# Shaping a minibinder for an ArpU family regulator

An arginine stands out on the target, an ArpU family encoded transcriptional regulator, where it meets acidic side chains from a 79-residue minibinder. Every structure and binding effect described here comes from computation, not from laboratory measurement.

The target sequence: MTKKLLTTAKHAERVLKNYRNFLKVAHLSDKPFSVHGQMLAEEIDRVIEELPGLEKAILVNQYQTRPKERQNRQQFCLDYDISAEDYNQLRNQALVNFAREYLGGVLLTMG

The starting binder: SEEREEQLENVFEDIEELIEKYKKAGKEEAVKELEKLREEAEKLKEQADDDDENWLKIAAAITEIIFQIIQIIARYGRQ

The predicted pose of the binder on its target:
């Protein structure tokens, strides 16, 4: 995986780590924060929904699912019958694919 | 918590990376906007603690900073 793709995956993950916060902010009554939180979260929802099956499942589990309900990598791999190596490769692919679509590819130009 | 501190540090690092990129590209207005966001992020780091109610206010401010970073990239980032 190239240095550019690793940087892209890093920026995608950093945005995705805020998903639960964007949702919480979206439910605040204070504009514009609630509107901006909603916009950021809704675009995450849209892009993840369009990903291929396992890529989507990985990102949903890691970033969208509530922390207490998330499966760790070992449990996820058992449930989906994939290796840890396949998980890591698919996760990196999912992060890059997310960044290509999110907000028209804005994350591709950060690094 | 570690996660909360990491989120603040990640925002700060992203701002620093963009400041460096836009300085090299000669985009002075983008740099000025990002330096303002950096100052806001620094204030949040000083105010951050693990109190859940205070953290929600910090999270709203972080969300706004992330939104503004994205707007700056959209405006100046086609390089």
């Amino acid at each position: 995986m190239t240095k550019k793709l690793l940087t892209t995956a890093k920026h995608a993950e950093r945005v995705l780590k805020n998903y639960r916060n964007f949702l919480k902010v979206a439910h605040l009554s204070d504009k514009p924060f609630s509107v901006h939180g909603q916009m950021l979260a809704e675009e995450i929802d849209r892009v993840i929904e369009e990903l291929p099956g396992l890529e989507k499942a990985i990102l949903v589990n890691q970033y969208q699912t509530r922390p207490k309900e998330r499966q760790n990598r070992q449990q996820f791999c058992l449930d989906y019958d994939i290796s840890a190596e396949d998980y890591n490769q698919l996760r990196n692919q999912a992060l890059v694919n997310f960044a290509r679509e999110y907000l028209g590819g804005v994350l591709l130009t950060m690094g | 918590s570690e996660e909360r501190e990491e989120q603040l540090e990640n925002v700060f690092e992203d701002i620093e990376e963009l400041i460096e990129k836009y300085k090299k590209a000669g985009k002075e207005e983008a740099v000025k906007e990002l330096e303002k966001l950096r100052e806001e992020a620094e204030k949040l780091k000083e105010q951050a603690d693990d109190d859940d109610e205070n953290w929600l206010k910090i999270a709203a401010a972080i969300t706004e900073i992330i939104f503004q970073i994205i707007q700056i990239i959209a405006r100046y980032g086609r390089q």

The binder's first helix lies along that arginine, Arg14, and the target's Lys10, His11, Lys17 and Met110. Its third helix covers a largely nonpolar surface that includes the target's Phe22, Val25, Phe33, His36, Met39 and Leu103. Each round mutates the current lead, initially the starting binder, and is judged against it.

## The His36 patch and its surroundings

As a quick check, is p.Phe67Leu a gain, a loss or a wash? A large predicted loss. The binder's Phe67, in helix 3, packs against the target's His36 and Met39, and with leucine there is no reliable model of the complex. A smaller, branched side chain probably cannot replace the broad ring.

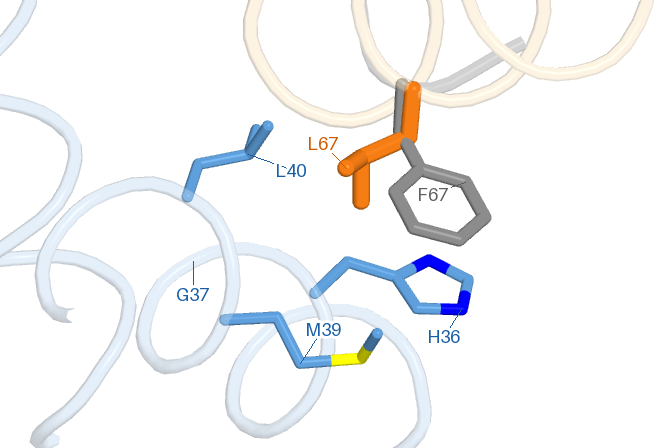
The p.Phe67Leu variant is overlaid on the earlier pose near His36, Met39 and Leu40, with the old side chain gray, the new one orange and target residues blue. In every panel, a dashed line is a polar contact in that particular model; some don't hold up in repeat predictions, and the text doesn't count them.

Could you say whether p.Asn10Trp with p.Ile62Tyr favors binding? No, the prediction is strongly unfavorable. In helix 1, Trp10 still lies against the target's Arg14 but lacks the hydrogen bond Asn10 makes to it. In helix 3, Ile62 grazes the target's Asn18, while Tyr62 finds no lasting contact. Either bulky ring could be responsible.

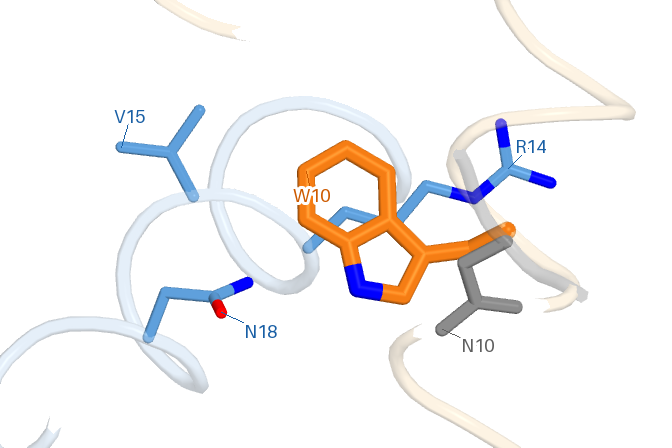
The p.Asn10Trp mutation is shown beside the target's Arg14, Val15 and Asn18.

Is it true that p.Phe67Met would impair recognition? True, and severely so in the prediction. The binder loses its ring against the target's His36 and Met39, and its placement becomes uncertain. Methionine is nonpolar and flexible, so the result suggests that this spot needs shape as well as hydrophobicity.

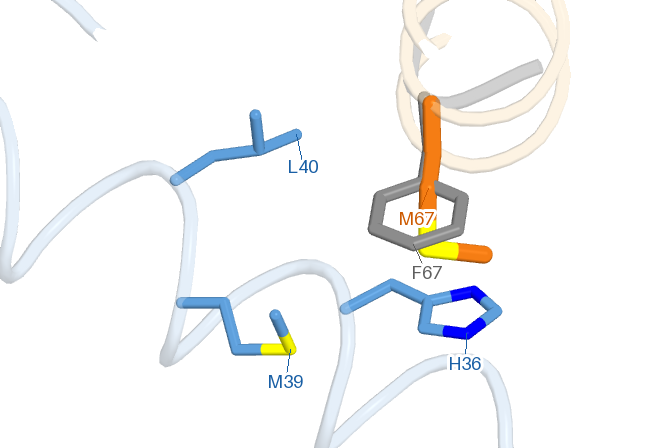
The p.Phe67Met variant is overlaid on the earlier pose near the target's His36, Met39 and Leu40.

Do p.Gln7Glu, p.Ala60Ser and p.Phe67Leu together help, hurt or make no difference? They hurt predicted binding badly. In the current lead, Gln7 hydrogen-bonds to the target's Asn21, Ala60 rests on Val25 and Phe67 on His36 and Met39. The variant yields no dependable pose. Leu67 does that alone, so little can be learned about its companions.

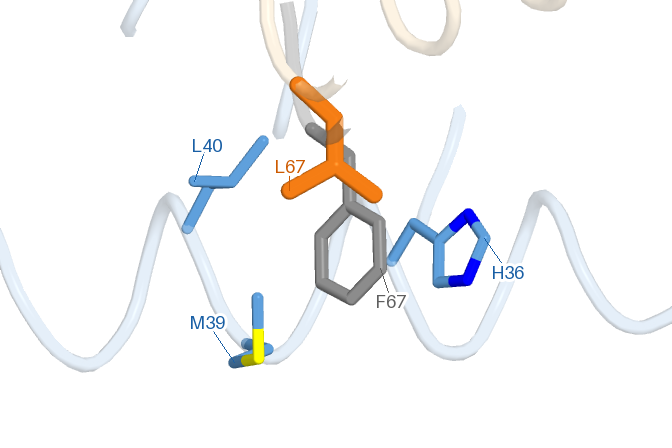
The p.Phe67Leu mutation is shown with the target's His36, Met39 and Leu40.

Does binding go down after p.Asn10Arg, p.Ile62Leu and p.Glu64Ile? Yes, it is predicted to fall steeply, and the binder cannot be placed with confidence. Arg10 puts a positive charge where Asn10 bonds to the target's Arg14, and Ile64 cannot make Glu64's hydrogen bond to His36. Both are plausible causes, though the change at position 62, which only skims the target's Asn18, cannot be excluded.

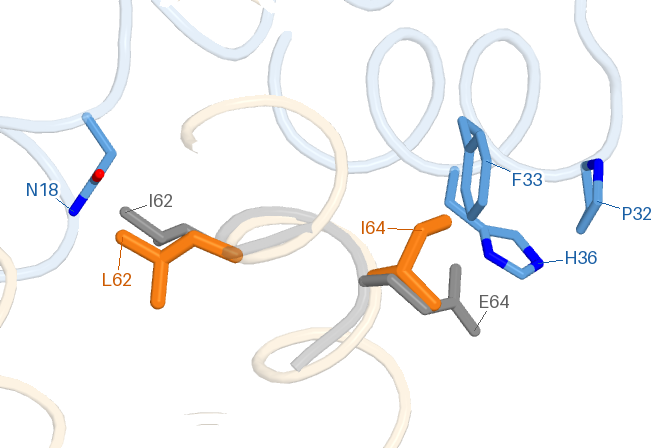
The p.Glu64Ile and p.Ile62Leu mutations are overlaid on the earlier pose near the target's Asn18, Phe33 and His36.

## Around Met110, Val25 and Leu103

What do p.Asp14Leu and p.Gly77Asn do to affinity? They lower it in the prediction. Leu14 keeps Asp14's packing on the target's Met110 but gives up its salt bridge to Arg14, which the binder's Glu17 now engages. Late in helix 3, Asn77 packs on and hydrogen-bonds to the target's Thr109, which glycine hardly reaches, while the binder's Lys21 loses its bond there. These exchanges do not single out a cause.

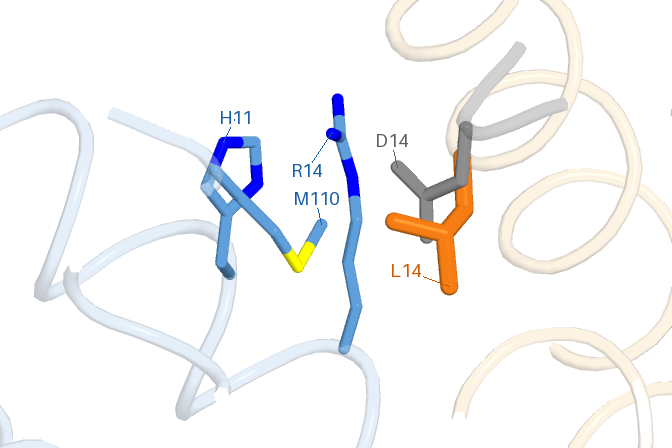
The p.Asp14Leu mutation is shown among the target's His11, Arg14 and Met110.

Is p.Ala60Pro a gain, a loss or a wash? A heavy predicted loss. The binder's Ala60 sits against the target's Val25, and the proline variant has no trustworthy pose. Proline cannot donate a backbone hydrogen bond, so it probably distorts helix 3.

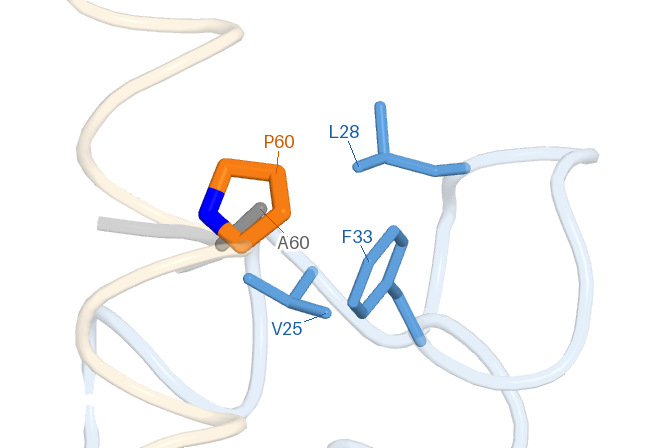
The p.Ala60Pro mutation is shown near the target's Val25, Leu28 and Phe33.

Would you call p.Ile70Leu favorable? Yes, it is predicted to be highly favorable, and this variant becomes the current lead. Ile70 in helix 3 touches the target's Leu103 and Val106, whereas Leu70 keeps only Leu103, so the contacts alone do not explain the gain. Leucine branches farther from the backbone and suits helices better, which may let the binder seat more comfortably.

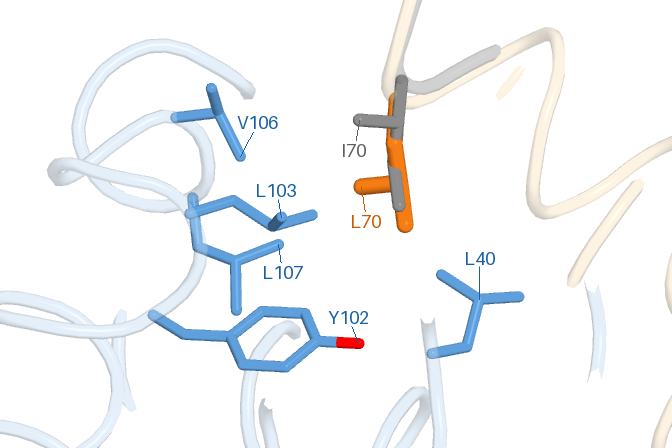
The p.Ile70Leu mutation is shown with the target's Leu40, Tyr102, Leu103 and Val106.

## The flanks of Arg14 and His36

Is it true that p.Glu17Gln with p.Phe67His would impair recognition? True, the modelled damage is large. Glu17 in helix 1 forms a salt bridge with the target's Lys10 and a hydrogen bond with His11, but neutral Gln17 holds on to nothing. The pose shifts, and the more polar His67 meets the target's Tyr102 instead of His36, Met39 and Leu40. Either mutation could drive this.

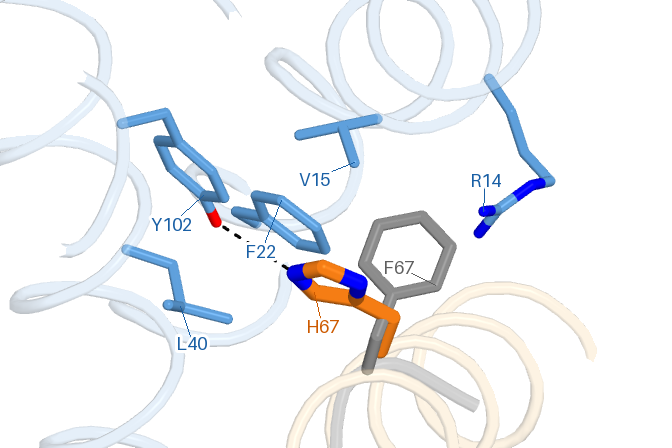
The p.Phe67His mutation is shown near the target's Phe22, Leu40 and Tyr102, with the old binder overlaid on the new pose.

Does p.Glu64Asp help, hurt or make no difference? It hurts predicted binding. Like Glu64, Asp64 packs on the target's Phe33 and hydrogen-bonds to His36, so no missing contact accounts for the drop. The shorter side chain may reach those partners with more strain, and aspartate is less at home in a helix.

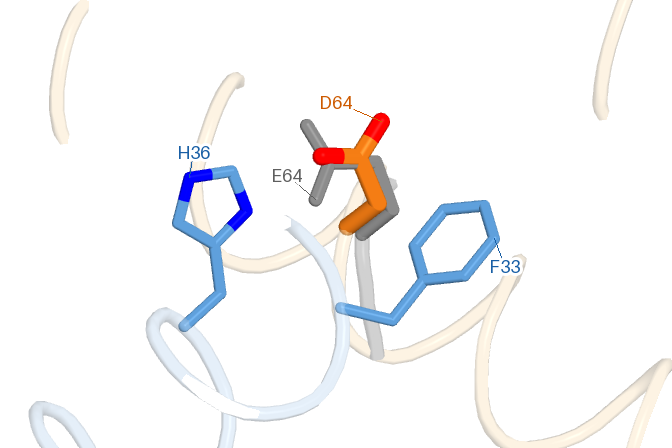
The p.Glu64Asp mutation is shown beside the target's Phe33 and His36.

Does binding go down after p.Asn10Trp alone? Yes, the model has it going down. Asn10 packs on the target's Arg14 in the current lead. Trp10 does too and spreads onto Lys17, but the binder's Glu6 loses its salt bridge to that lysine. The large ring may crowd this charged surface.

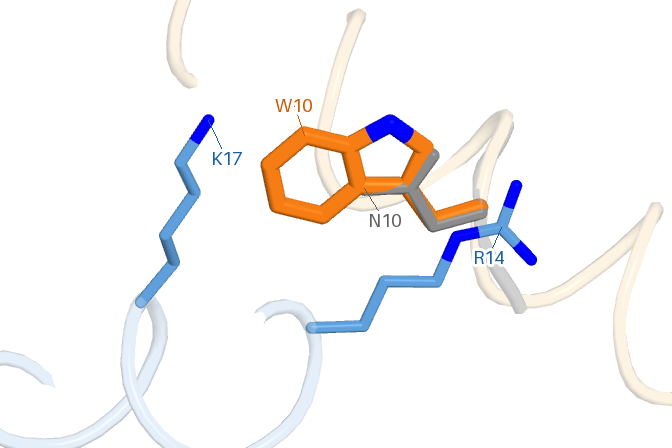
The p.Asn10Trp mutation is shown against the target's Arg14 and Lys17.

What do p.Lys21Trp and p.Gly77His do to affinity? They sharply lower the computed affinity. Lys21 in helix 1 hydrogen-bonds to the backbone of the target's Thr109, which Trp21 merely brushes. His77 packs on that threonine more than glycine does. The rings may fit this edge poorly, but their effects cannot be separated.

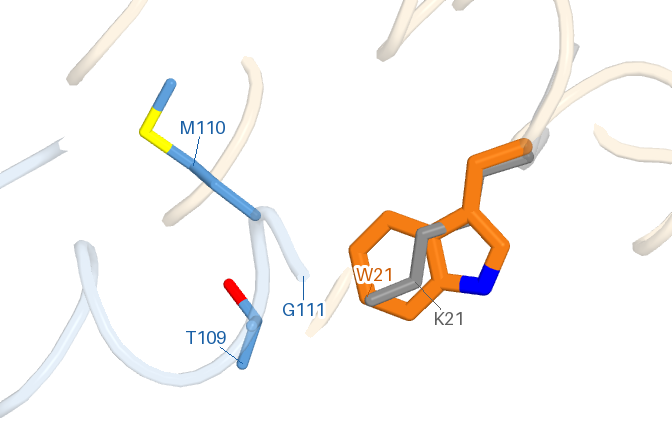
The p.Lys21Trp mutation is shown near the target's Thr109, Met110 and Gly111.

Are p.Asp14Tyr and p.Phe67Pro a gain, a loss or a wash? A major predicted loss. Tyr14 keeps a hydrogen bond to the target's His11 and packs on His11 and Arg14, but lacks Asp14's salt bridge and Met110 contact. Pro67 retains only Leu40 of Phe67's partners, and the binder's Ala60 and Leu70 come away from Val25 and Leu103. A proline-distorted helix 3 is a likely contributor, though tyrosine may share the blame.

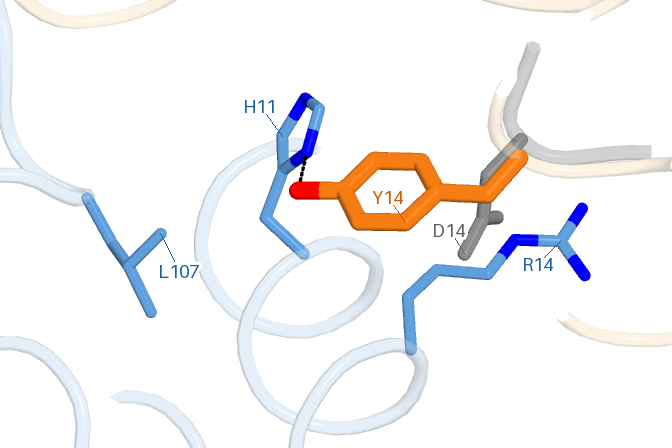
The p.Asp14Tyr mutation is shown near the target's His11, Arg14 and Leu107, with the old binder overlaid on the new pose.

## Along helix 3, from Leu28 to Thr109

Could you say whether p.Trp55Gln is favorable? It is neutral in the prediction, and the current lead stays. Trp55 only skims the target's Lys24 and Leu28, and Gln55 has no persistent partner. Elsewhere, the binder's Glu3 and Arg4 replace Gln7 in bonding to the target's Asn21, and Ile66 leaves Asn18. The tryptophan seems too peripheral to matter much.

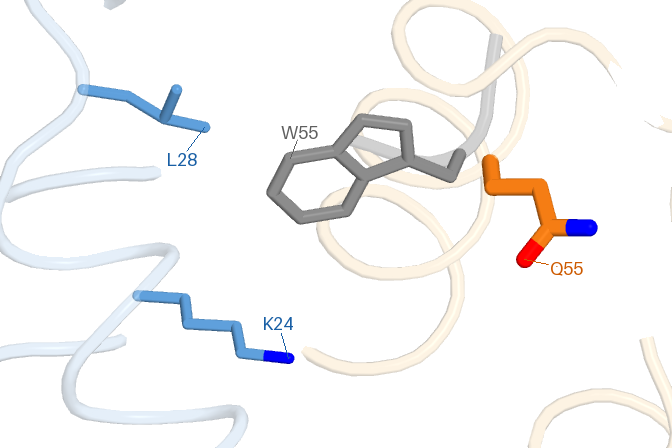
The p.Trp55Gln mutation is shown near the target's Lys24 and Leu28.

Is it true that p.Glu64Gln would impair recognition? Not true: predicted recognition holds steady, and the mutation is not kept. Gln64 preserves the packing on the target's Phe33 and the hydrogen bond to His36. Taken with the aspartate round, this suggests that a polar side chain of the right length matters more here than charge.

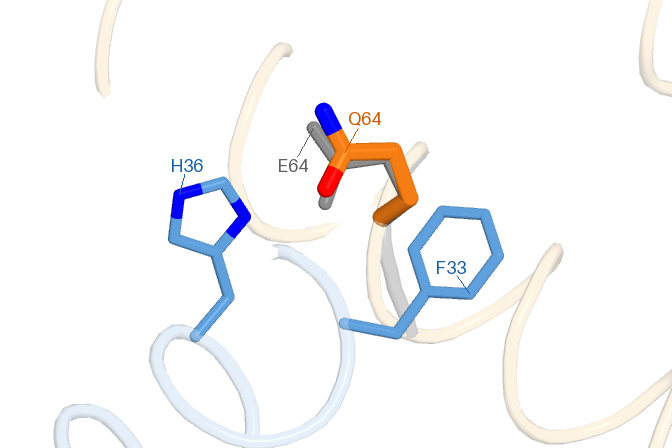
The p.Glu64Gln mutation is shown beside the target's Phe33 and His36.

Do p.Ala59Gln and p.Ile73Val help, hurt or make no difference? They help predicted binding, and both join Leu70 in the current lead. Ala59 hardly touches the target's Val25, while the longer Gln59 packs on Asn21. Val73 keeps isoleucine's contacts with Val106 and Met110 and adds Thr109. The binder's Ile69 also reaches Met110, although Gln7 and Ile66 lose contacts. The helix may settle more snugly, but neither mutation can be credited alone.

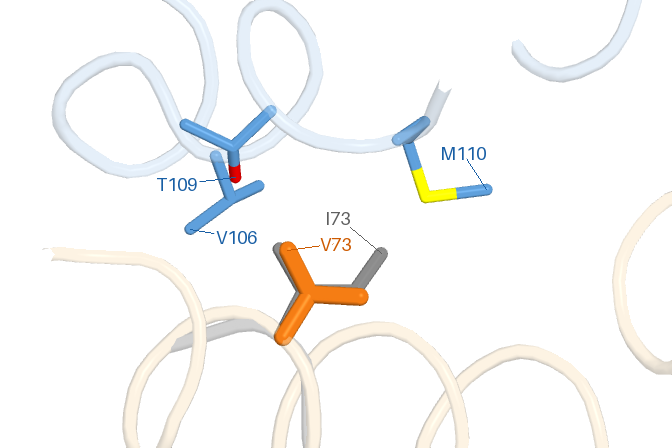
The p.Ile73Val mutation is shown with the target's Val106, Thr109 and Met110.

Does binding go down after p.Leu18Ala, p.Leu56Trp and p.Leu70Arg? Yes, the predicted drop is large, and no convincing pose emerges. These binder leucines rest on the target's Met110, Leu28 and Leu103, respectively. Alanine removes nonpolar surface, tryptophan adds bulk and arginine brings charge into a greasy patch. Any of these could disrupt the fit.

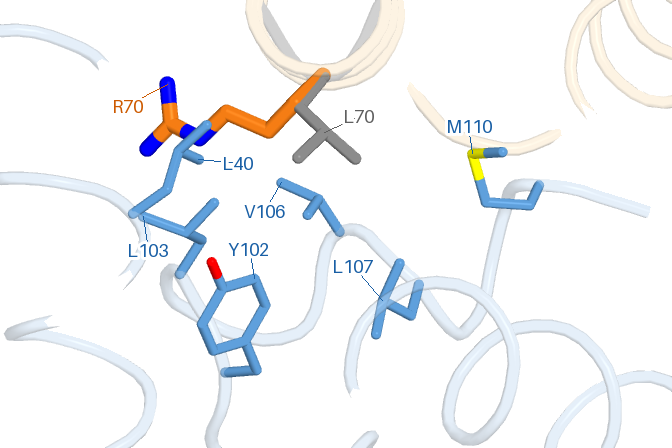
The p.Leu70Arg variant is overlaid on the earlier pose near the target's Leu40, Tyr102, Leu103 and Val106.

What does p.Gly77Arg do to affinity? Nothing meaningful in the prediction, so glycine stays. Where Gly77 just grazes the target's Thr109, Arg77 packs on it and hydrogen-bonds to the backbone of Gly104 and Gly105. Such bonds at the rim may only repay the cost of shedding water and immobilizing a long side chain.

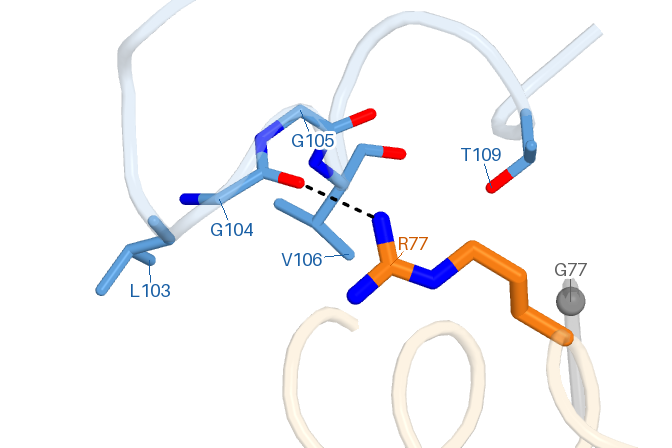
The p.Gly77Arg mutation is shown near the target's Gly104, Gly105 and Thr109.

## The His11 and Lys17 face

Are p.Gln7Leu, p.Asp14Met and p.Ile62Gln a gain, a loss or a wash? A predicted gain, and all are carried forward. Leu7 trades Gln7's hydrogen bond to the target's Asn18 for packing on Lys17. Met14 gives up Asp14's polar bonds to His11 and Arg14 but packs on both, as well as on Met110. Gln62 brushes Asn18, where Ile62 has no stable contact.

The binder's Glu17 adds a salt bridge to Arg14, while Lys21 loses its bond to Thr109. Flexible methionine may fit better than the leucine or tyrosine tried earlier, but every round that changes position 14 includes other mutations.

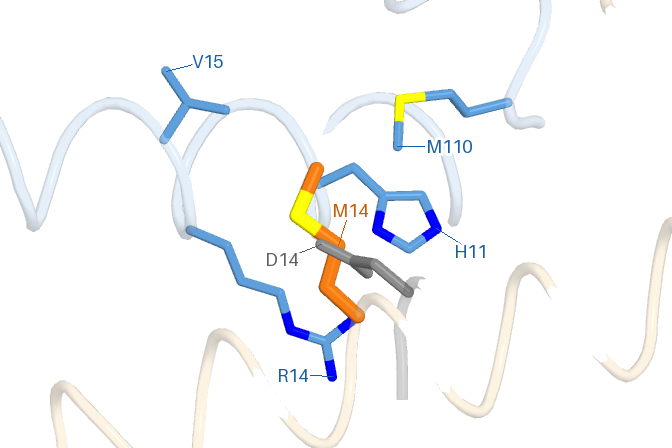
The p.Asp14Met mutation is shown among the target's His11, Arg14, Val15 and Met110.

## The whole interface

The best design carries p.Gln7Leu, p.Asp14Met, p.Ala59Gln, p.Ile62Gln, p.Ile70Leu and p.Ile73Val. It is predicted to bind far better than the starting binder, with a confidently modelled interface.

Its sequence: SEEREELLENVFEMIEELIEKYKKAGKEEAVKELEKLREEAEKLKEQADDDDENWLKIQAAQTEIIFQILQIVARYGRQ

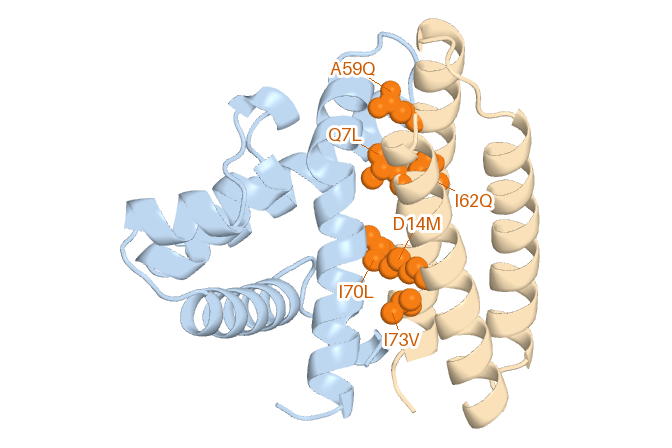
The final complex shows the target in pale blue, the binder in pale orange and the side chains that differ from the start as orange spheres.

The predictions favor an unbroken helix 3 with phenylalanine at 67 against the target's His36 and Met39, and leucine at 70 against Leu103. Position 64 wants glutamate or glutamine to reach Phe33 and His36. Gln59 on the target's Asn21 and Val73 on Val106 and Met110 are favored as a pair. The binder's Leu56, Ala60, Thr63 and Ile66 complete this face, covering the target's Leu28, Phe33, Val25 and Phe22.

On helix 1, the favored arrangement keeps Glu13 and Glu17 paired with the target's Arg14 and Lys10. Alongside them, the binder's Leu7, Met14 and Leu18 supply nonpolar packing on the target's Lys17, His11 and Met110.

The predictions argue against replacing the binder's Phe67, putting proline in helix 3, shortening Glu64 or placing tryptophan at 10. Positions 55 and 77 offer little in the single mutations tried, and added contacts there or elsewhere are no guarantee of better predicted binding.